Reading the interface between a minibinder and a HicA family toxin

The target is a HicA family toxin from a type II toxin-antitoxin system in Chloroflexota, and the sequence used may be just one domain of it. The site spans a helix, neighboring strands and nearby loops, and the binder is a helical protein of 90 residues.

Target sequence: MPSKAEKLLEQMRNSKSNWKRADLDKLYQGFGFVISHGGSHDIVKHPGFPQLRATLPRHRELAKGYVEFAVKLIDRLLELQKESEG

Starting binder: NRLRRIKRLLKEILREIRENFPSFLRETGFEEDVEDDLEDDDVSEEAVEDMIDDLEILFSLLRDYVDEEEAETFRRIKRKFIAVIRLANQ

Folding the sequences together gives this model.
């Protein structure tokens, strides 16, 4: 059974518009990322794969490019997890 | 100072992206984010790292956007970014 985060990922693969910051929070956290406050942005990091990083805006509507990048970053995470299992 | 120089170079790279890839910024919705970064005069280590992270996002997505005609311009600007990263890491 796919998790809630896996269902979100599939939905975001199919549409990049009309998502809220909270939707990306759920997506990232569901795949093990930690979100913290940085300077003017929030910072997204994965404890198991420190090369996987992103920023998120605090003060404005979520541009769809953030959704596009999140899907790409999680695809990289899944690839890295498969490589570490092999 | 060093951080001020690095921030200036990063802003030049952002301006080149805006000048050469305006439809990419419109399509991704990043136009306002780029303007905010260009208007931010904070030169702290944290602010510089934030701008570098923003540029990493932009270059990652832009790679998928550019066609063959735009590829040389993309590579030239990316090389400038890599050089600034190396300077920042000295």
């Amino acid at each position: 059974m796919p998790s809630k985060a896996e269902k979100l990922l599939e939905q975001m693969r199919n549409s990049k518009s009309n998502w809220k910051r909270a939707d990306l929070d759920k997506l990232y956290q569901g795949f093990g990322f930690v979100i913290s406050h940085g300077g003017s942005h929030d910072i997204v990091k994965h404890p198991g794969f420190p090369q996987l990083r992103a920023t998120l805006p605090r003060h404005r509507e979520l541009a769809k490019g953030y959704v596009e990048f999140a899907v790409k970053l999680i695809d990289r995470l899944l690839e890295l997890q498969k490589e570490s299992e092999g | 100072n060093r951080l001020r120089r690095i921030k200036r170079l990063l802003k030049e790279i952002l301006r080149e992206i805006r000048e050469n890839f305006p439809s990419f910024l419109r399509e991704t919705g990043f136009e306002e984010d780029v303007e905010d970064d260009l208007e931010d005069d904070d030169v702290s280590e944290e602010a510089v790292e934030d701008m570098i992270d923003d540029l990493e996002i932009l270059f990652s997505l832009l790679r998928d956007y550019v066609d063959e005609e735009e590829a040389e311009t993309f590579r030239r600007i990316k090389r400038k970014f890599i050089a600034v990263i190396r300077l920042a890491n000295q």

The target's helix presents K64, G65, Y66, E68, F69 and K72, its strands carry I43, K45 and R53 through T55, and its loops supply G38 through H41, R60 and A63. All structures and binding effects here are computed estimates that still need testing at the bench. Each trial modifies the best design so far, which I call the parent sequence, and is compared with it. Substitutions are always in the binder.

Trial 1 is I57→F, in binder helix 4, where the isoleucine rests against the target's T55 and F69. Summary of the prediction: a large setback. No reliable bound arrangement emerges, so there are no new contacts to inspect. A rigid aromatic ring may be too bulky for this spot.

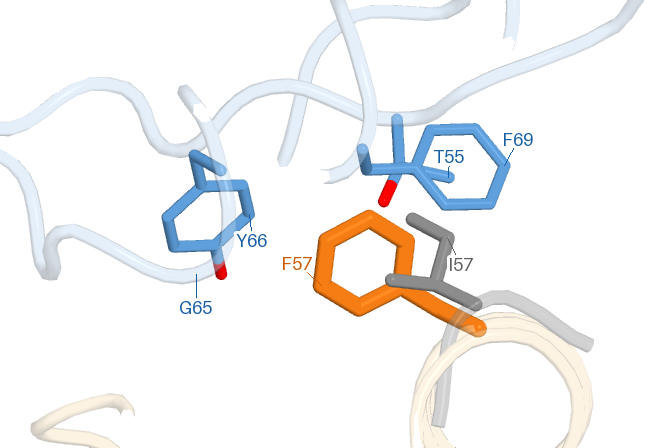
I57→F beside target T55, G65, Y66 and F69, with the old side chain gray, the new one orange and target residues blue. Only one of the repeated predictions is pictured each time, with dashes for its possible hydrogen bonds; the text counts only contacts that most of the models share.

Trial 2 combines D36→P in helix 3 with E46→P in helix 4. D36 forms a salt bridge with target R60, while E46 lies against target G39 and hydrogen bonds to its backbone. The pair makes for a much worse predicted binder. Neither proline holds a steady contact. Proline lacks a backbone NH and disturbs helices, so both shape and polar contacts may suffer, though the blame cannot be divided.

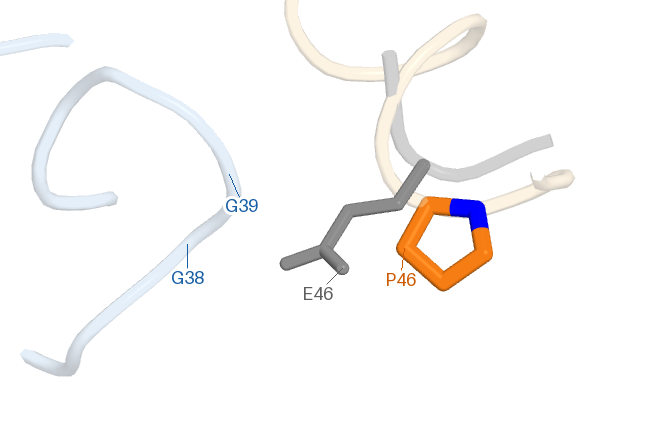
E46→P near target G38 and G39.

Trial 3, D53→E, lengthens a helix 4 side chain that pairs with the target's R53 and touches its T55. Following this substitution, the binder is expected to bind less tightly. The glutamate keeps both interactions and also lies against the arginine, so the contacts don't explain the drop.

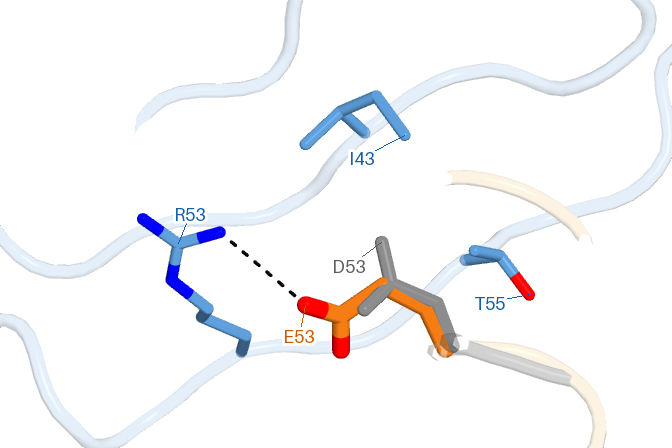
D53→E with target I43, R53 and T55.

Trial 4 tries F30→Y in helix 3, whose ring sits on the target's A63, G65 and Y66. The computed verdict is a major setback. The model cannot place the binder with confidence. Perhaps the added hydroxyl ends up against a close-fitting surface with no hydrogen bond partner.

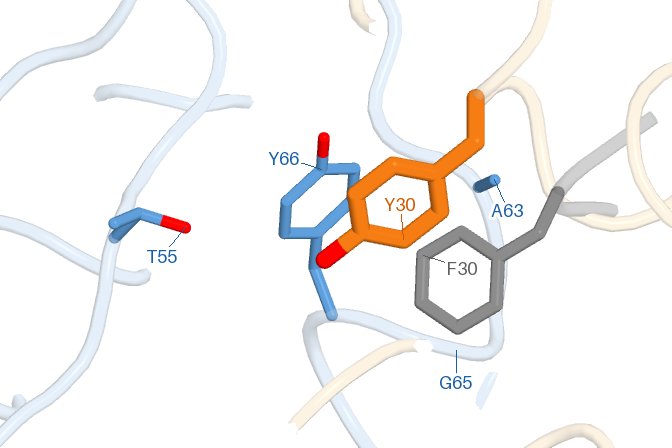
F30→Y among target T55, A63, G65 and Y66.

Trial 5 is A47→N, at a helix 4 position with no consistent target contact. Against the target, this makes for a better binder in the model. The asparagine only grazes target S40, but binder D50 now rests on target H41 and hydrogen bonds to its backbone. The benefit may be indirect, through better seating of that loop. N47 joins the parent sequence.

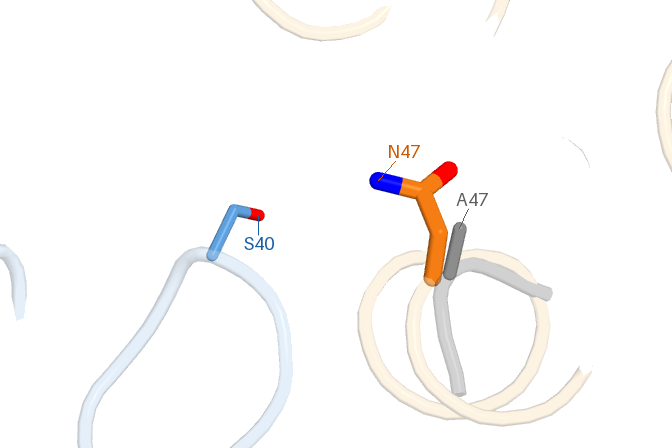
A47→N next to target S40.

Trial 6, I57→E, replaces a side chain that now touches the target's A54, T55 and F69. The resulting binder is predicted to bind far less tightly. Glutamate still reaches A54 and F69 and hydrogen bonds to T55, but binder D33 and D36 lose their salt bridges to target R60. Burying a charge probably costs more than the new hydrogen bonds repay. Together with the phenylalanine result, this suggests a need for a modestly sized nonpolar residue.

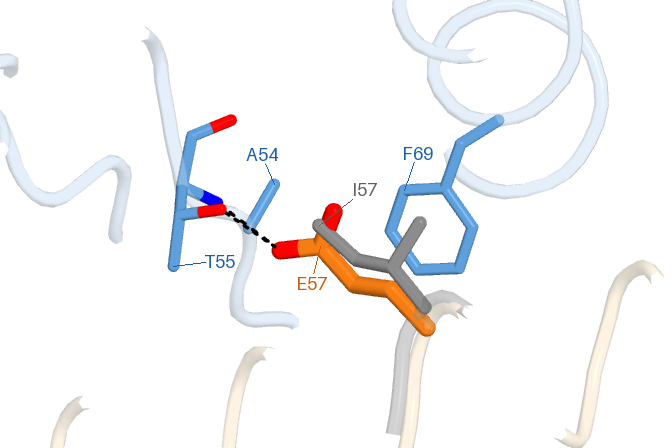
I57→E with target A54, T55 and F69.

Trial 7 pairs D36→Q with D64→E in helix 4. The two aspartates form salt bridges with target R60 and K72, respectively. In summary, the prediction is a setback. E64 keeps its bridge, whereas Q36 merely brushes target H59, and binder D33 also lets go of R60. Weaker charge pairing around R60 is a plausible cause, but neither substitution is tested alone.

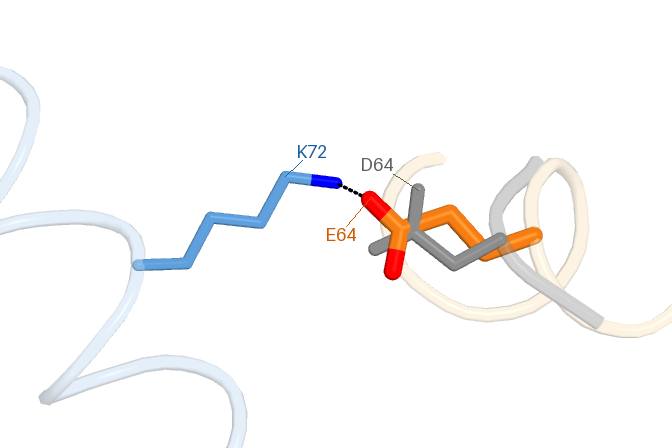
D64→E and target K72.

Trial 8 is D37→F in helix 3, where the aspartate makes only slight contact with target H41. This gives a far worse modelled binder. The ring finds no steady partner, binder D33 stops packing against target R60 and Y66, and binder D50 stops packing against H41. In this setting, the extra bulk seems to unsettle its neighbors.

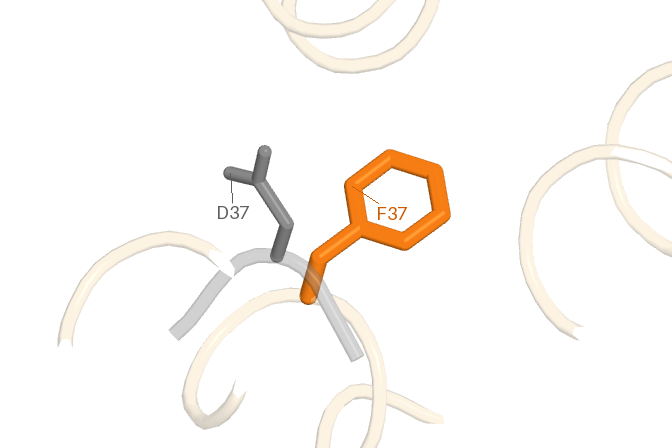
D37→F with the old binder laid onto the new pose and no target residue close enough to draw.

Trial 9, E27→P, alters a helix 2 residue whose backbone hydrogen bonds to target K64. With it, predicted binding is much weaker. No trustworthy complex forms. Proline may distort the stretch that also lets binder T28 make backbone hydrogen bonds with target K64 and G65.

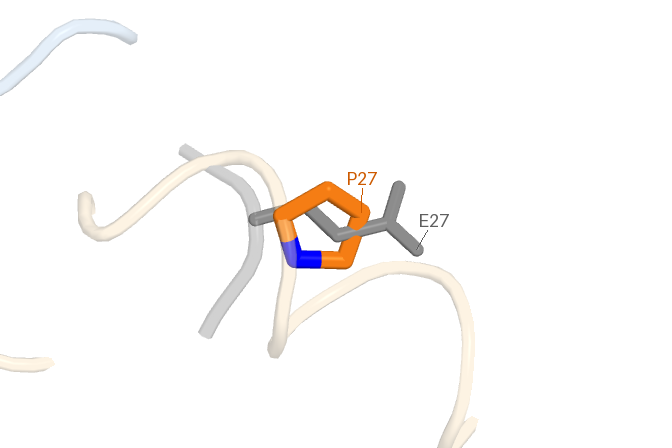
E27→P, with no target residue near enough to show.

Trial 10 revisits F30→Y, now with N47 present and the phenylalanine still on target A63, G65 and Y66. The computed result is again a large setback. The binder's placement is once more uncertain, consistent with a hydroxyl being unwelcome here.

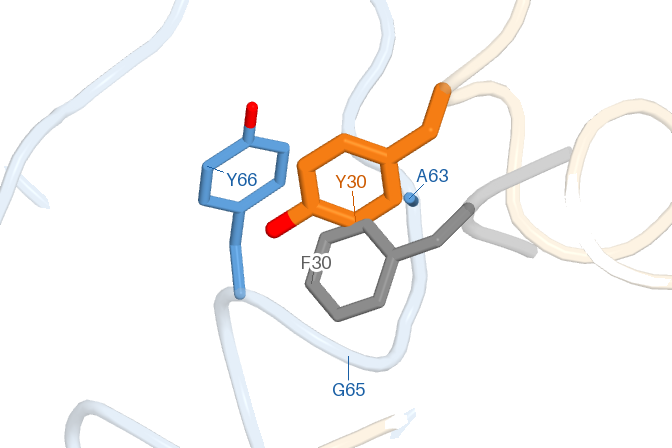
F30→Y against target A63, G65 and Y66.

Trial 11 combines D37→F with D54→F in helix 4. D37 lightly touches target H41, and D54 hydrogen bonds to target H41 and T55. Together they make for a better predicted binder. F37 now lies against H41, while F54 and binder I57 contact target Y66. That comes despite binder D33 losing target R60 and I57 losing T55.

Since D37→F alone fares badly, its effect evidently depends on position 54. Replacing both acids may create a continuous nonpolar face for the target's rings, although D54→F is never tested alone. Both phenylalanines enter the parent sequence.

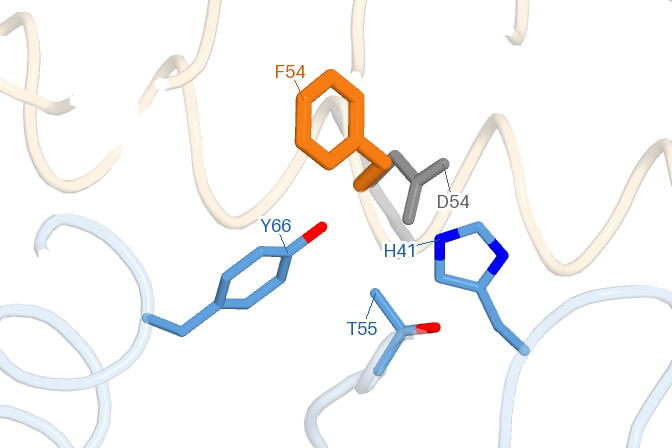
D54→F with target H41, T55 and Y66.

Trial 12 is D53→I, replacing the aspartate that bridges to target R53 and touches T55. Following this substitution, the binder is expected to bind more tightly. Isoleucine covers the target's I43, R53, A54 and T55. Binder E49 gains a salt bridge to target K45 and binder E32 settles against target R60, while binder F54 and I57 leave Y66. This strand surface seems to reward nonpolar coverage more than an acid, which also fits the glutamate result. I53 is carried forward.

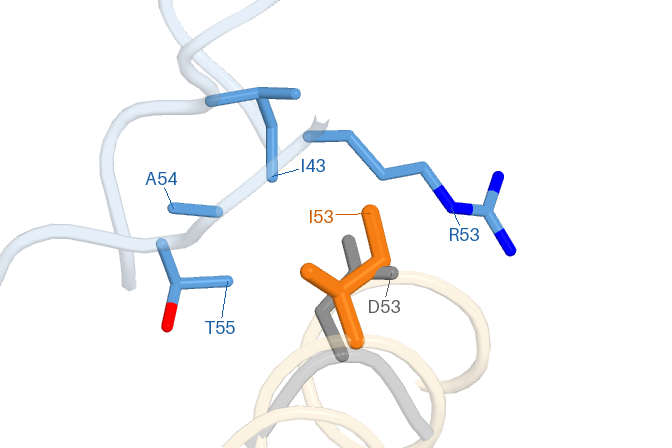
D53→I over target I43, R53, A54 and T55.

Trial 13 makes E32→Q in helix 3 and E46→A. E32 lies along target R60 and forms a salt bridge with it, while E46 now only skims target G38 and G39. Summary for the pair: a neutral change in the prediction. Q32 still rests on R60 and A46 still skims the glycines, so neither charge looks essential. The parent sequence stays.

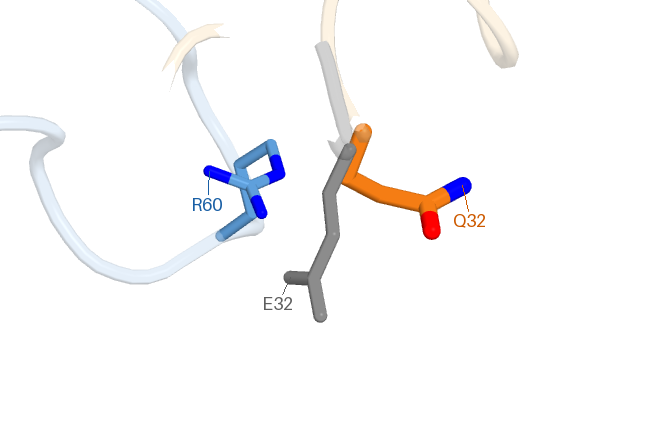
E32→Q beside target R60.

Trial 14, F37→Y, adds a hydroxyl to the ring lying on target H41. Predicted binding is essentially unchanged. Y37 keeps the packing, and both it and binder D33 hydrogen bond to H41, but binder E49 loses a salt bridge to target R53. The gains may be offset by that loss or by the cost of shedding water. F37 remains.

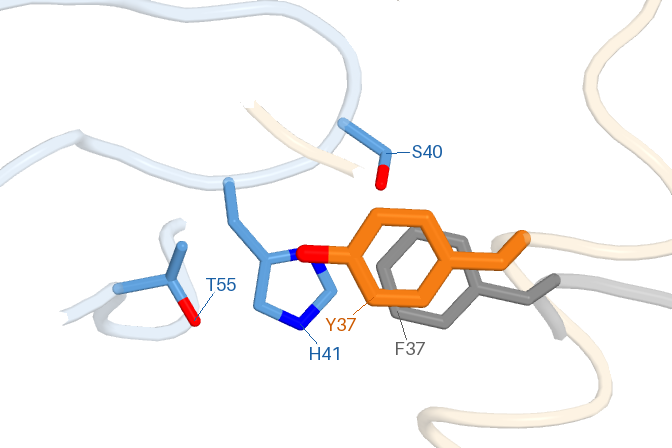
F37→Y with target S40, H41 and T55.

Trial 15 combines F30→W with L61→G in helix 4. F30 covers the target's A63, G65 and Y66, and L61 covers its G65, E68 and F69. This binder is predicted to hold the target less tightly. W30 retains G65 and Y66 but not A63, G61 hardly reaches target K72, and binder R63 comes close to that like-charged lysine. Glycine removes packing and tends to destabilize helices, so it is a likely contributor, but tryptophan cannot be cleared.

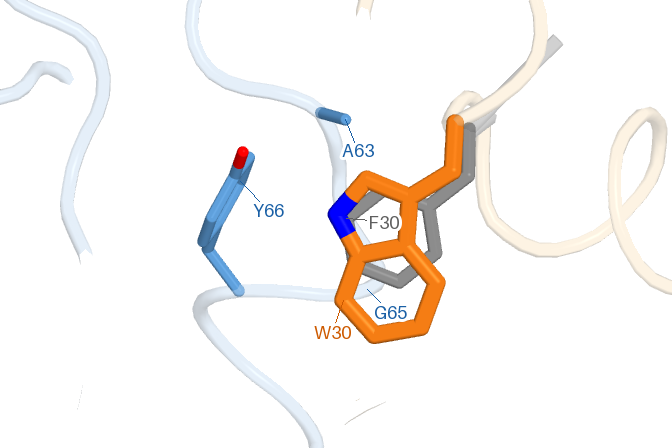
F30→W near target A63, G65 and Y66.

Trial 16 is E32→F, replacing the glutamate that touches and pairs with target R60. The computed outcome is a neutral change. The ring rests on R60, and binder T28 gains contact with target G65. As with glutamine, the salt bridge appears dispensable. The substitution is not kept.

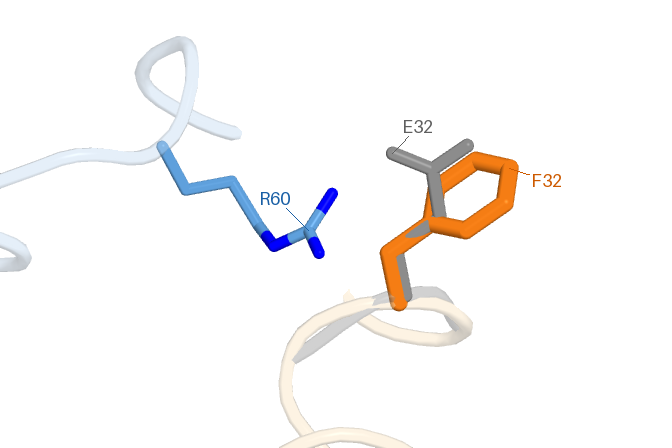
E32→F alongside target R60.

Trial 17 joins E32→R with D50→W in helix 4. E32 pairs with target R60, while D50 touches target G39 and hydrogen bonds to the backbone of G39, S40 and H41. Against the target, the pair makes for a roughly unchanged binder in the model. R32 lies against R60 despite their like charges, and binder D33 regains its bridge to R60. W50 spreads over target G38 through H41 and I43. Packing may stand in for the lost hydrogen bonds, though opposing effects could be cancelling. Neither substitution is adopted.

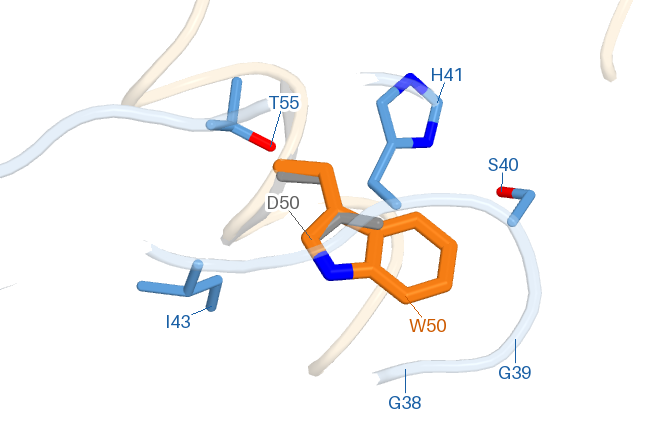
D50→W over target G38, G39, S40, H41, I43 and T55.

The best design overall is the one from trial 12, carrying D37→F, A47→N, D53→I and D54→F. It is predicted to bind far better than the start, and its interface is modelled with confidence.

Final binder: NRLRRIKRLLKEILREIRENFPSFLRETGFEEDVEDFLEDDDVSEENVEDMIIFLEILFSLLRDYVDEEEAETFRRIKRKFIAVIRLANQ

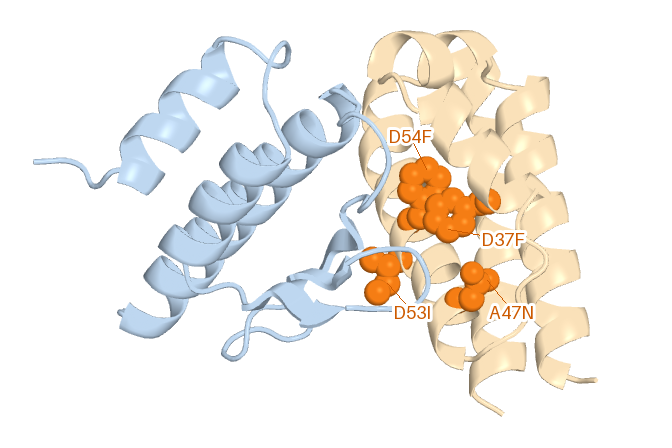
The whole final complex, with the target pale blue, the binder pale orange and side chains that differ from the start as orange spheres.

So what does this target want? The predictions favor a nonpolar center: binder F30 and L61 on and around the target's helix, I57 against target A54 and F69, and I53 across the strands. They also favor an aromatic at binder position 37 against target H41, with phenylalanine or tyrosine serving equally when F54 is present. N47 and F54 belong to the favored design even though neither holds a steady target contact in the final model.

Around that center, the favored design has acids facing the target's basic residues: binder D36 to R60, E49 to K45 and R53, E56 to R53, and D64 to K72. Binder E27 and T28 provide backbone hydrogen bonds at the target's K64 and G65, and binder D50 engages the glycine-rich loop. Binder positions 32, 46 and 50 show room for variation, although the last two are only changed in pairs.

The predictions argue against tyrosine at binder position 30, an aromatic or an acid at 57, an acid at 53, F37 while D54 remains, and proline at 27. On evidence from paired substitutions only, they also discourage prolines at 36 and 46, removing the charge at 36 and stripping the side chain from 61.